# Designing a minibinder for a guanylate kinase-like protein

The target is a guanylate kinase-like domain-containing protein from Tubulinosematidae, and the binder is a 65-residue minibinder. All structures and binding changes here are computed, and none is confirmed by measurement.

Target sequence: MLPKRIIISGASGSGKSTVINYLLEKYPEKFRLSVSHTTRKKREKETDHKEYHFISKEEFLRKIENNEMFEYQIFNNEYYGTSFAELNSCDKTTLFDLGKVGVEIARQNCISGIYISILCSHDLLLSNLIHRIGKENLNDKTLNDIYGRLEEYKRDESFFTGDLFDYKVFNISIDQLRKDVCNILNLELK

Starting design: MKAEELKKMTPEEFEKFIKEVSETGKISPAYVYIVLLKRGNEEHAKIFKKKYSPELVKKYEDILN

Computed backbone of the complex, before any changes:
């Protein structure tokens, strides 16, 4: 009953990683996470081929020239993208964490799957961003970064609530979010 | 709006600003209040508390907990 692909989107801090991690942890036999490519440097606690395929900018540009990238975008002078190879694997349902541009491209190319938008209130988004940064790390710079992310969400609100998604799920609480996603996918809440 | 811009307002400018925020929602009032608490702007915080209910103010304070 599960489709080949589930596309999950939402603002950073909306709760989409919570949904993805829950599905991977509780249903590892059913789901895998698509591994995107990036040109940013791997962080100390990250593992190559797990969070991302970490490659050089030269190699990323070569993949673009060779039509290997299904979607890509530039963020903070680094490339991020999903390869066509990730669209066509395998015996598990593949979860995709896609931003606005990636979802638009997926729909333009008629990529089949369940498209889910994770929505949250501006207050919850703010709370999540603060907890991610850490209260001890709040200063003018990090508060301005948070403001920028809130403005991005406001700017993109019509996209996240729009008709490119099969389901729009409000993140009221972690427990309700998990329950709602499980109901969409016909899974028992574990 | 940048955190430092909120701090530079006079009390009169801030009162006009927070009235506009309450009417339009152009910026998150939770964000505004958290900036005031983190930077310790007591006069602007008093103005904010006159505009917003104690229950809502406590909710915003709890974000930092």
């Amino acid at each position: 009953m599960l489709p080949k692909r589930i596309i999950i989107s939402g603002a950073s801090g909306s709760g989409k990683s919570t949904v993805i991690n829950y599905l991977l942890e509780k249903y590892p036999e059913k789901f895998r996470l698509s591994v995107s490519h990036t040109t940013r440097k791997k962080r100390e606690k990250e593992t190559d081929h797990k969070e991302y395929h970490f490659i050089s900018k030269e190699e990323f540009l070569r993949k673009i020239e060779n039509n290997e990238m299904f979607e890509y975008q530039i963020f903070n002078n680094e490339y991020y993208g999903t390869s066509f190879a990730e669209l066509n694997s395998c015996d598990k349902t593949t979860l995709f964490d896609l931003g606005k541009v990636g979802v638009e491209i997926a729909r333009q190319n008629c990529i089949s799957g369940i498209y889910i938008s994770i929505l949250c209130s501006h207050d919850l988004l703010l709370s999540n961003l603060i907890h991610r940064i850490g209260k001890e790390n709040l200063n003018d710079k990090t508060l301005n970064d948070i403001y920028g992310r809130l403005e991005e969400y406001k700017r993109d609100e019509s996209f996240f609530t729009g008709d490119l998604f099969d389901y729009k799920v409000f993140n009221i609480s972690i427990d309700q979010l998990r329950k709602d996603v499980c109901n969409i996918l016909n899974l028992e809440l574990k | 709006m940048k955190a430092e811009e909120l701090k530079k307002m006079t009390p009169e400018e801030f009162e006009k600003f927070i009235k506009e925020v309450s009417e339009t929602g152009k910026i998150s009032p939770a964000y505004v209040y958290i900036v005031l608490l983190k930077r310790g702007n007591e006069e602007h915080a008093k103005i904010f508390k006159k505009k917003y209910s104690p229950e809502l103010v406590k909710k915003y304070e709890d974000i930092l907990n």

The binder's helix 3 lays Y31, I34 and V35 against a hydrophobic patch formed by target L126, I130, L143, Y147 and L150. Its N-terminus meets target D140, N144 and Y147, while its C-terminus reaches target S127 and K135. Each design makes substitutions in the best binder so far and is compared with it.

## The central patch and its edges

Design 1 combines M1I, E4N and Y31F. M1's backbone hydrogen-bonds to target Y147, E4 bonds to target N144, and Y31 rests on target L143, Y147 and L150. What is the expected effect on binding?

Prediction: Expected to diminish it. No reliable pose emerges, so the cause cannot be traced to any one substitution.

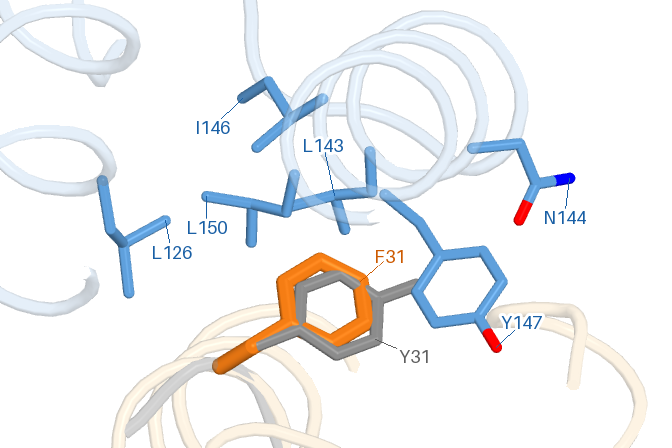
Y31F near target L143, Y147 and L150, with the old side chain gray, the new one orange and target residues blue. Dashes in these pictures mark polar contacts in a single prediction; the text goes by what most predictions agree on, which may be fewer bonds.

Design 2 makes I63V in helix 5, where isoleucine lies against target S127. What is this likely to do to binding?

Prediction: Likely weaken it greatly. The binder again has no convincing placement. Valine is just one carbon smaller, suggesting that this end of the interface depends on a close fit.

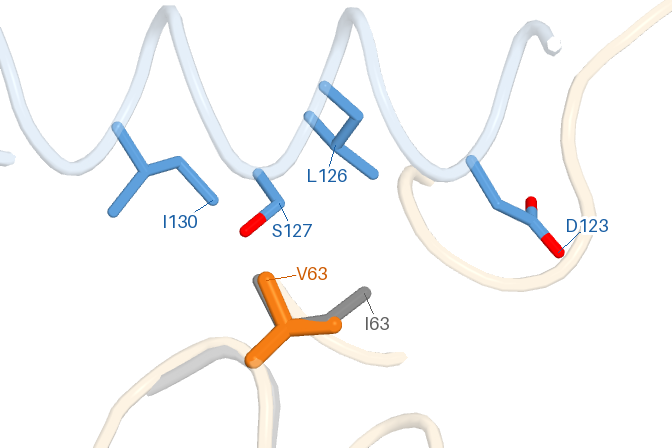
I63V beside target D123, L126, S127 and I130.

Design 3 makes R39Q, replacing an arginine that forms a salt bridge with target D140. Does this improve binding, or is it a liability?

Prediction: It improves modelled binding, and Q39 is carried forward. Glutamine only grazes target D140, but binder Y31 gains a hydrogen bond to the backbone of target L143, and binder K38 now leans on that leucine. The shorter side chain may let helix 3 settle more snugly.

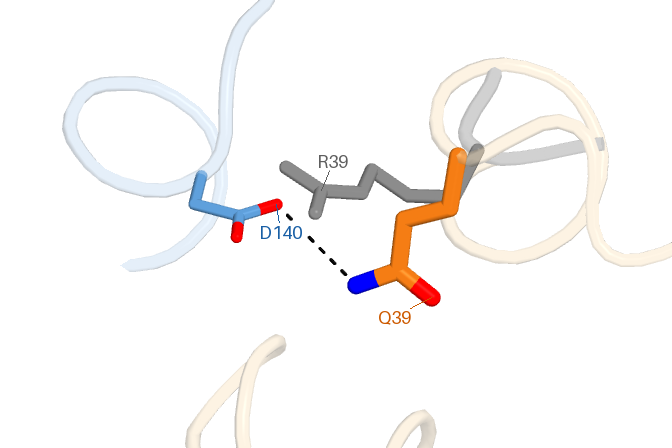
R39Q beside target D140.

Design 4 pairs K2L with E4D. K2 touches target N144, and E4 hydrogen-bonds to it while sitting near the like-charged target D140. Keep or toss?

Prediction: Toss; computed binding worsens. L2 shifts to target Y147, and binder M1 loses its backbone bond there. D4 loses the bond to target N144 yet stays near target D140, plausibly keeping the repulsion without the compensation.

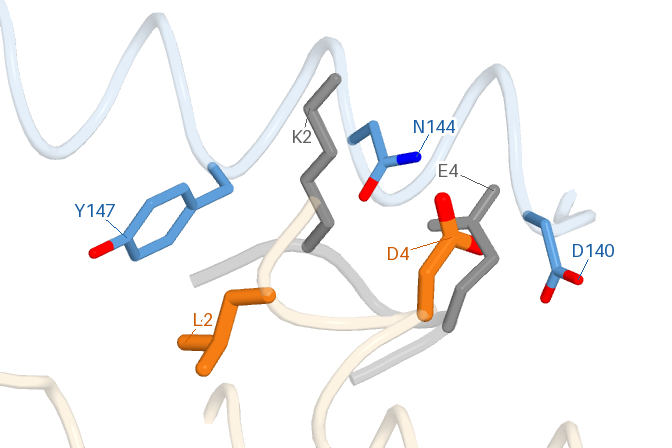
K2L and E4D near target D140, N144 and Y147.

## Helix 3 and the loop before it

Design 5 makes Y31M. The tyrosine covers target L143, Y147 and L150 and bonds to the L143 backbone. How is binding expected to respond?

Prediction: Expected to weaken. Methionine also reaches target L126 and I146, but loses the hydrogen bond. A rigid ring with a donor may suit this pocket better than a flexible chain.

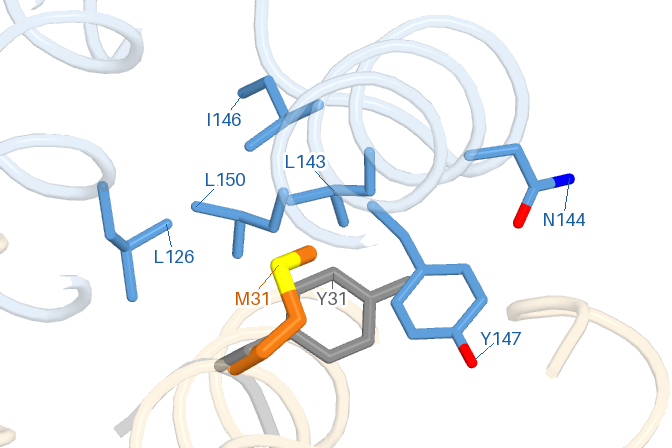
Y31M among target L126, L143, I146, Y147 and L150.

Design 6 combines S28F and Y31W. S28 merely brushes target D123 and L126, while Y31 occupies the central pocket. What is the likely result?

Prediction: Likely stronger binding, so this becomes the best design so far. F28 spreads across target H122, Y147, L150, E151 and K154. W31 adds target L126 and preserves the bond to the L143 backbone, as its ring NH allows. Greater hydrophobic burial probably helps, though the two substitutions are not separated here.

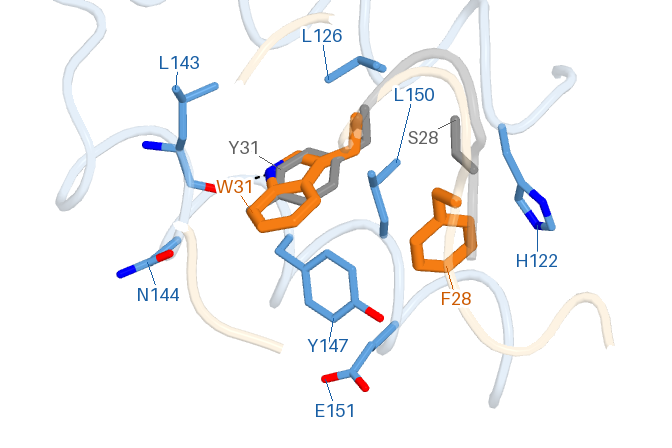
S28F and Y31W near target H122, L126, L143, Y147 and L150.

Design 7 makes I27V, K38V and K59A. I27 touches target Y147. K38 lies on target L138 and L143 and bonds to the backbone of target K135, while K59 now forms a salt bridge with target D123. Improvement or liability?

Prediction: Neither; computed binding is about the same, and the set is not adopted. Both valines retain the packing, but the two lysines' polar links vanish. Those links may be worth little because water competes for them.

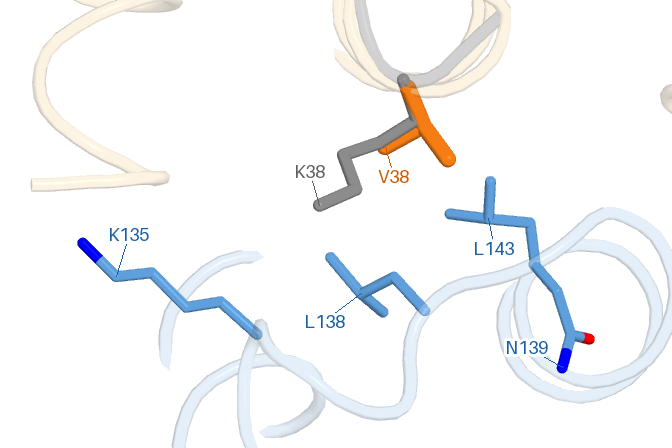
K38V beside target K135, L138, N139 and L143.

Design 8 makes W31F, L56E and K59A. W31 fills the pocket and bonds to target L143, L56 has no lasting target contact, and K59 pairs with target D123. Keep or toss?

Prediction: Toss; modelled binding worsens. F31 still packs but cannot donate a hydrogen bond. The salt bridge goes, binder F28 slips off target Y147 and E151, and binder Q39 loses a bond it had formed to target D140. Since design 7 tolerates K59A, W31F is the likelier cause, though this remains an inference.

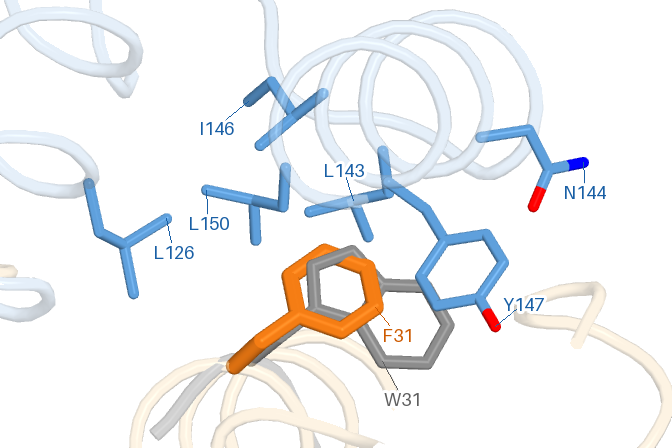
W31F among target L126, L143, I146, Y147 and L150.

## The two ends and the rim

Design 9 makes A3P, Y60F and I63T. A3 touches target D140 and bonds through its backbone to target N144. Y60 skims target D123, and I63 meets target S127. What effect is expected?

Prediction: Binding is expected to fall sharply. F60 and T63 keep their predecessors' contacts. P3 touches target D140 and N144 but, lacking a backbone NH, loses the hydrogen bond, and binder K2 and E4 also let go of target N144. A disrupted N-terminus could explain the drop, as could shrinking position 63 again.

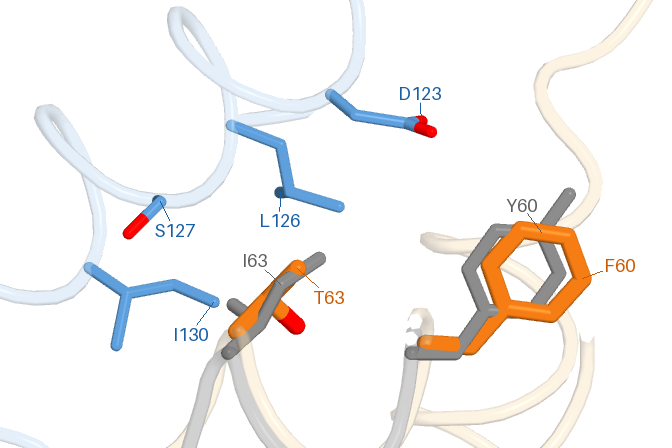
Y60F and I63T near target D123, L126, S127 and I130.

Design 10 pairs K2H with K7N. K2 rests on target N144, and K7 currently forms a salt bridge with target D140. What is likely to happen to binding?

Prediction: Likely very little, so both lysines stay. H2 hardly reaches target N144 and the salt bridge disappears, suggesting that these side chains contribute little.

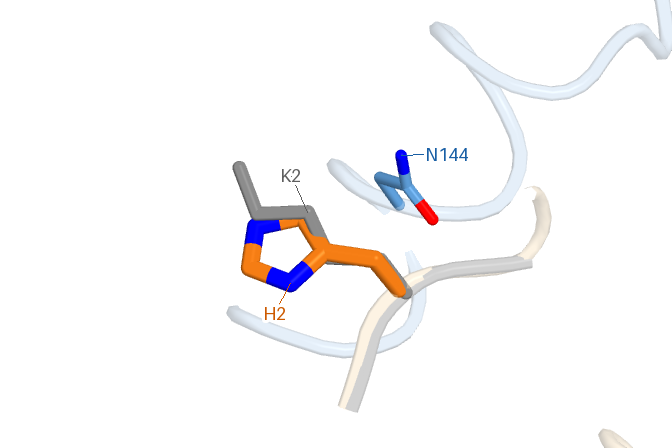
K2H beside target N144.

Design 11 makes I27L, K38L and N65E. I27 meets target Y147, K38 contacts target K135, L138 and L143, and N65 grazes target H131 and K135. Do these help or hurt?

Prediction: Neither; the set is roughly neutral in the model and is left behind. The leucines preserve the packing, though the hydrogen bonds from binder positions 38 and 39 are lost. E65 only brushes target K135. Position 38 seems to need mainly a hydrocarbon surface.

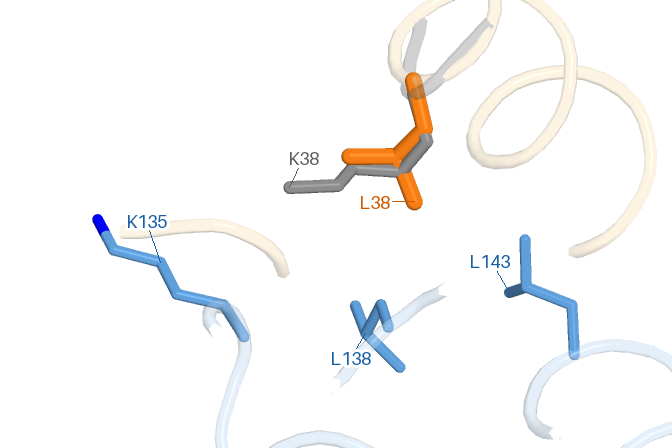
K38L beside target K135, L138 and L143.

## The flanks of the central patch

Design 12 makes F28P, I34V and K38V. F28 spans the surface from target H122 to K154, I34 touches target L126 and I130, and K38 meets target K135, L138 and L143. Keep or toss?

Prediction: Either; computed binding hardly moves, and the best design so far stands. P28 makes only glancing contact, V34 keeps target I130, and V38 keeps both leucines. Binder I63 picks up target L126. The contacts do not explain why losing the ring costs so little, though proline might stiffen the loop.

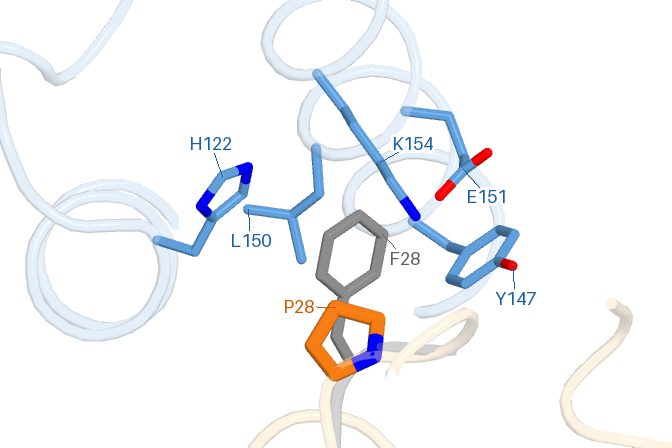
F28P near target H122, Y147, L150, E151 and K154.

Design 13 makes I27V, I34V and L56E. I27 lies on target Y147, I34 lies on target L126 and I130, and L56 makes no steady target contact. What is the expected effect?

Prediction: Expected to enhance binding, and all three are carried forward. V27 holds target Y147, V34 holds target I130, and E56 stays clear of the target. Binder I63 again takes over target L126, perhaps giving a better fit. Each substitution has appeared in a design that did not improve, so none can take sole credit.

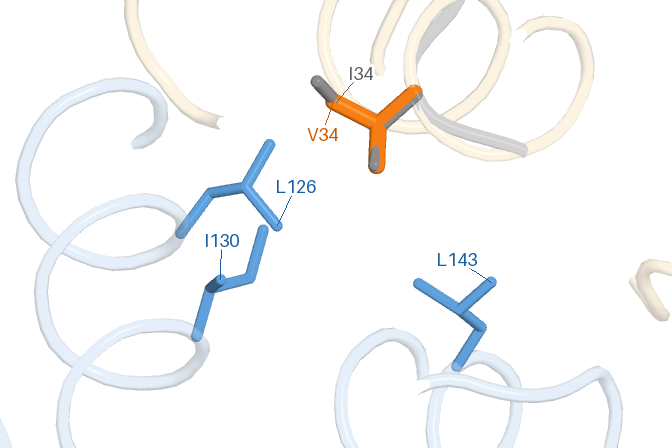
I34V beside target L126, I130 and L143.

Design 14 makes K2G, removing a side chain that touches target N144. What is this likely to do?

Prediction: Likely almost nothing, so K2 remains. G2 scarcely meets target N144 and binder E4 loses its bond there, while binder L64 gains contact with target K135. Neither lost contact appears essential.

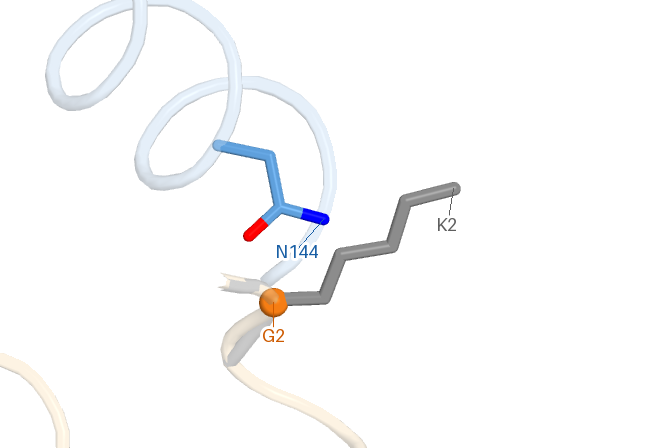
K2G beside target N144.

Design 15 makes F28M, replacing the ring that covers target H122, Y147, L150, E151 and K154. Is it an improvement or a liability?

Prediction: A liability for modelled binding, so F28 stays. M28 touches target H122, L126 and L150 but leaves Y147, E151 and K154. Since the proline design holds up with even less contact, methionine's flexibility may matter along with the lost coverage.

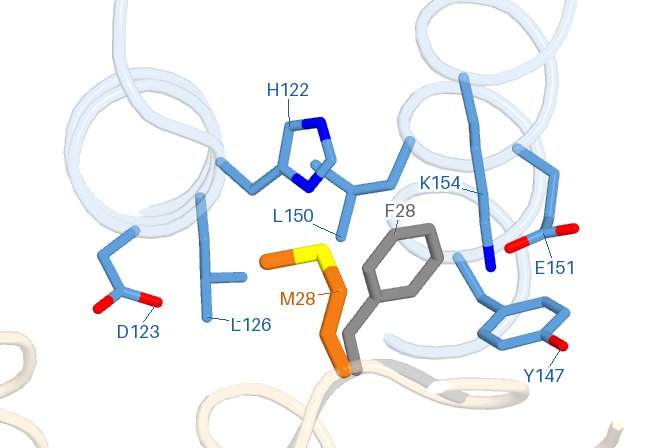
F28M near target H122, L126, Y147, L150, E151 and K154.

## What this target wants

Design 13 is the best overall, carrying I27V, S28F, Y31W, I34V, R39Q and L56E. It has a confidently modelled interface and is predicted to bind far better than the starting design.

Final design: MKAEELKKMTPEEFEKFIKEVSETGKVFPAWVYVVLLKQGNEEHAKIFKKKYSPEEVKKYEDILN

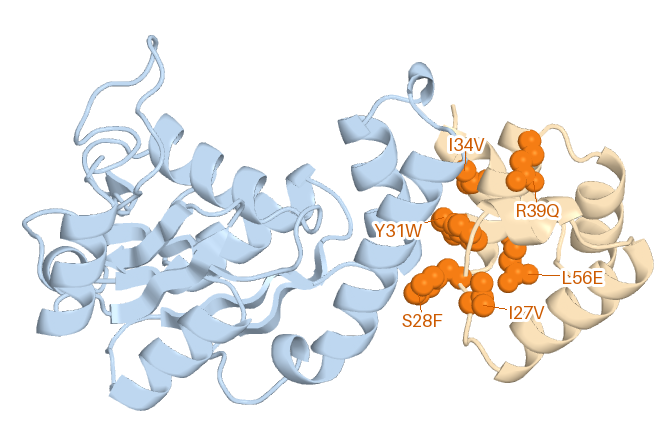
The final complex, with the target pale blue, the binder pale orange and side chains that differ from the start as orange spheres.

The predictions favor hydrophobic coverage of target L126, I130, L143, Y147 and L150. Binder position 31 is best served by a large aromatic that also bonds to the backbone of target L143. Position 28 favors phenylalanine, with proline tolerated in combination, and valines suffice at 27, 34 and 35. At the edges, the predictions favor isoleucine at 63, glutamine over arginine at 39, and a free backbone NH at 3 for target N144. The lysines at 2, 7, 38 and 59 appear replaceable, with hydrophobic packing retained at 38.

The predictions argue against methionine at 28 or 31 and valine at 63. Phenylalanine at 31, proline at 3, threonine at 63 and aspartate at 4 also look risky, although each appears only alongside other substitutions.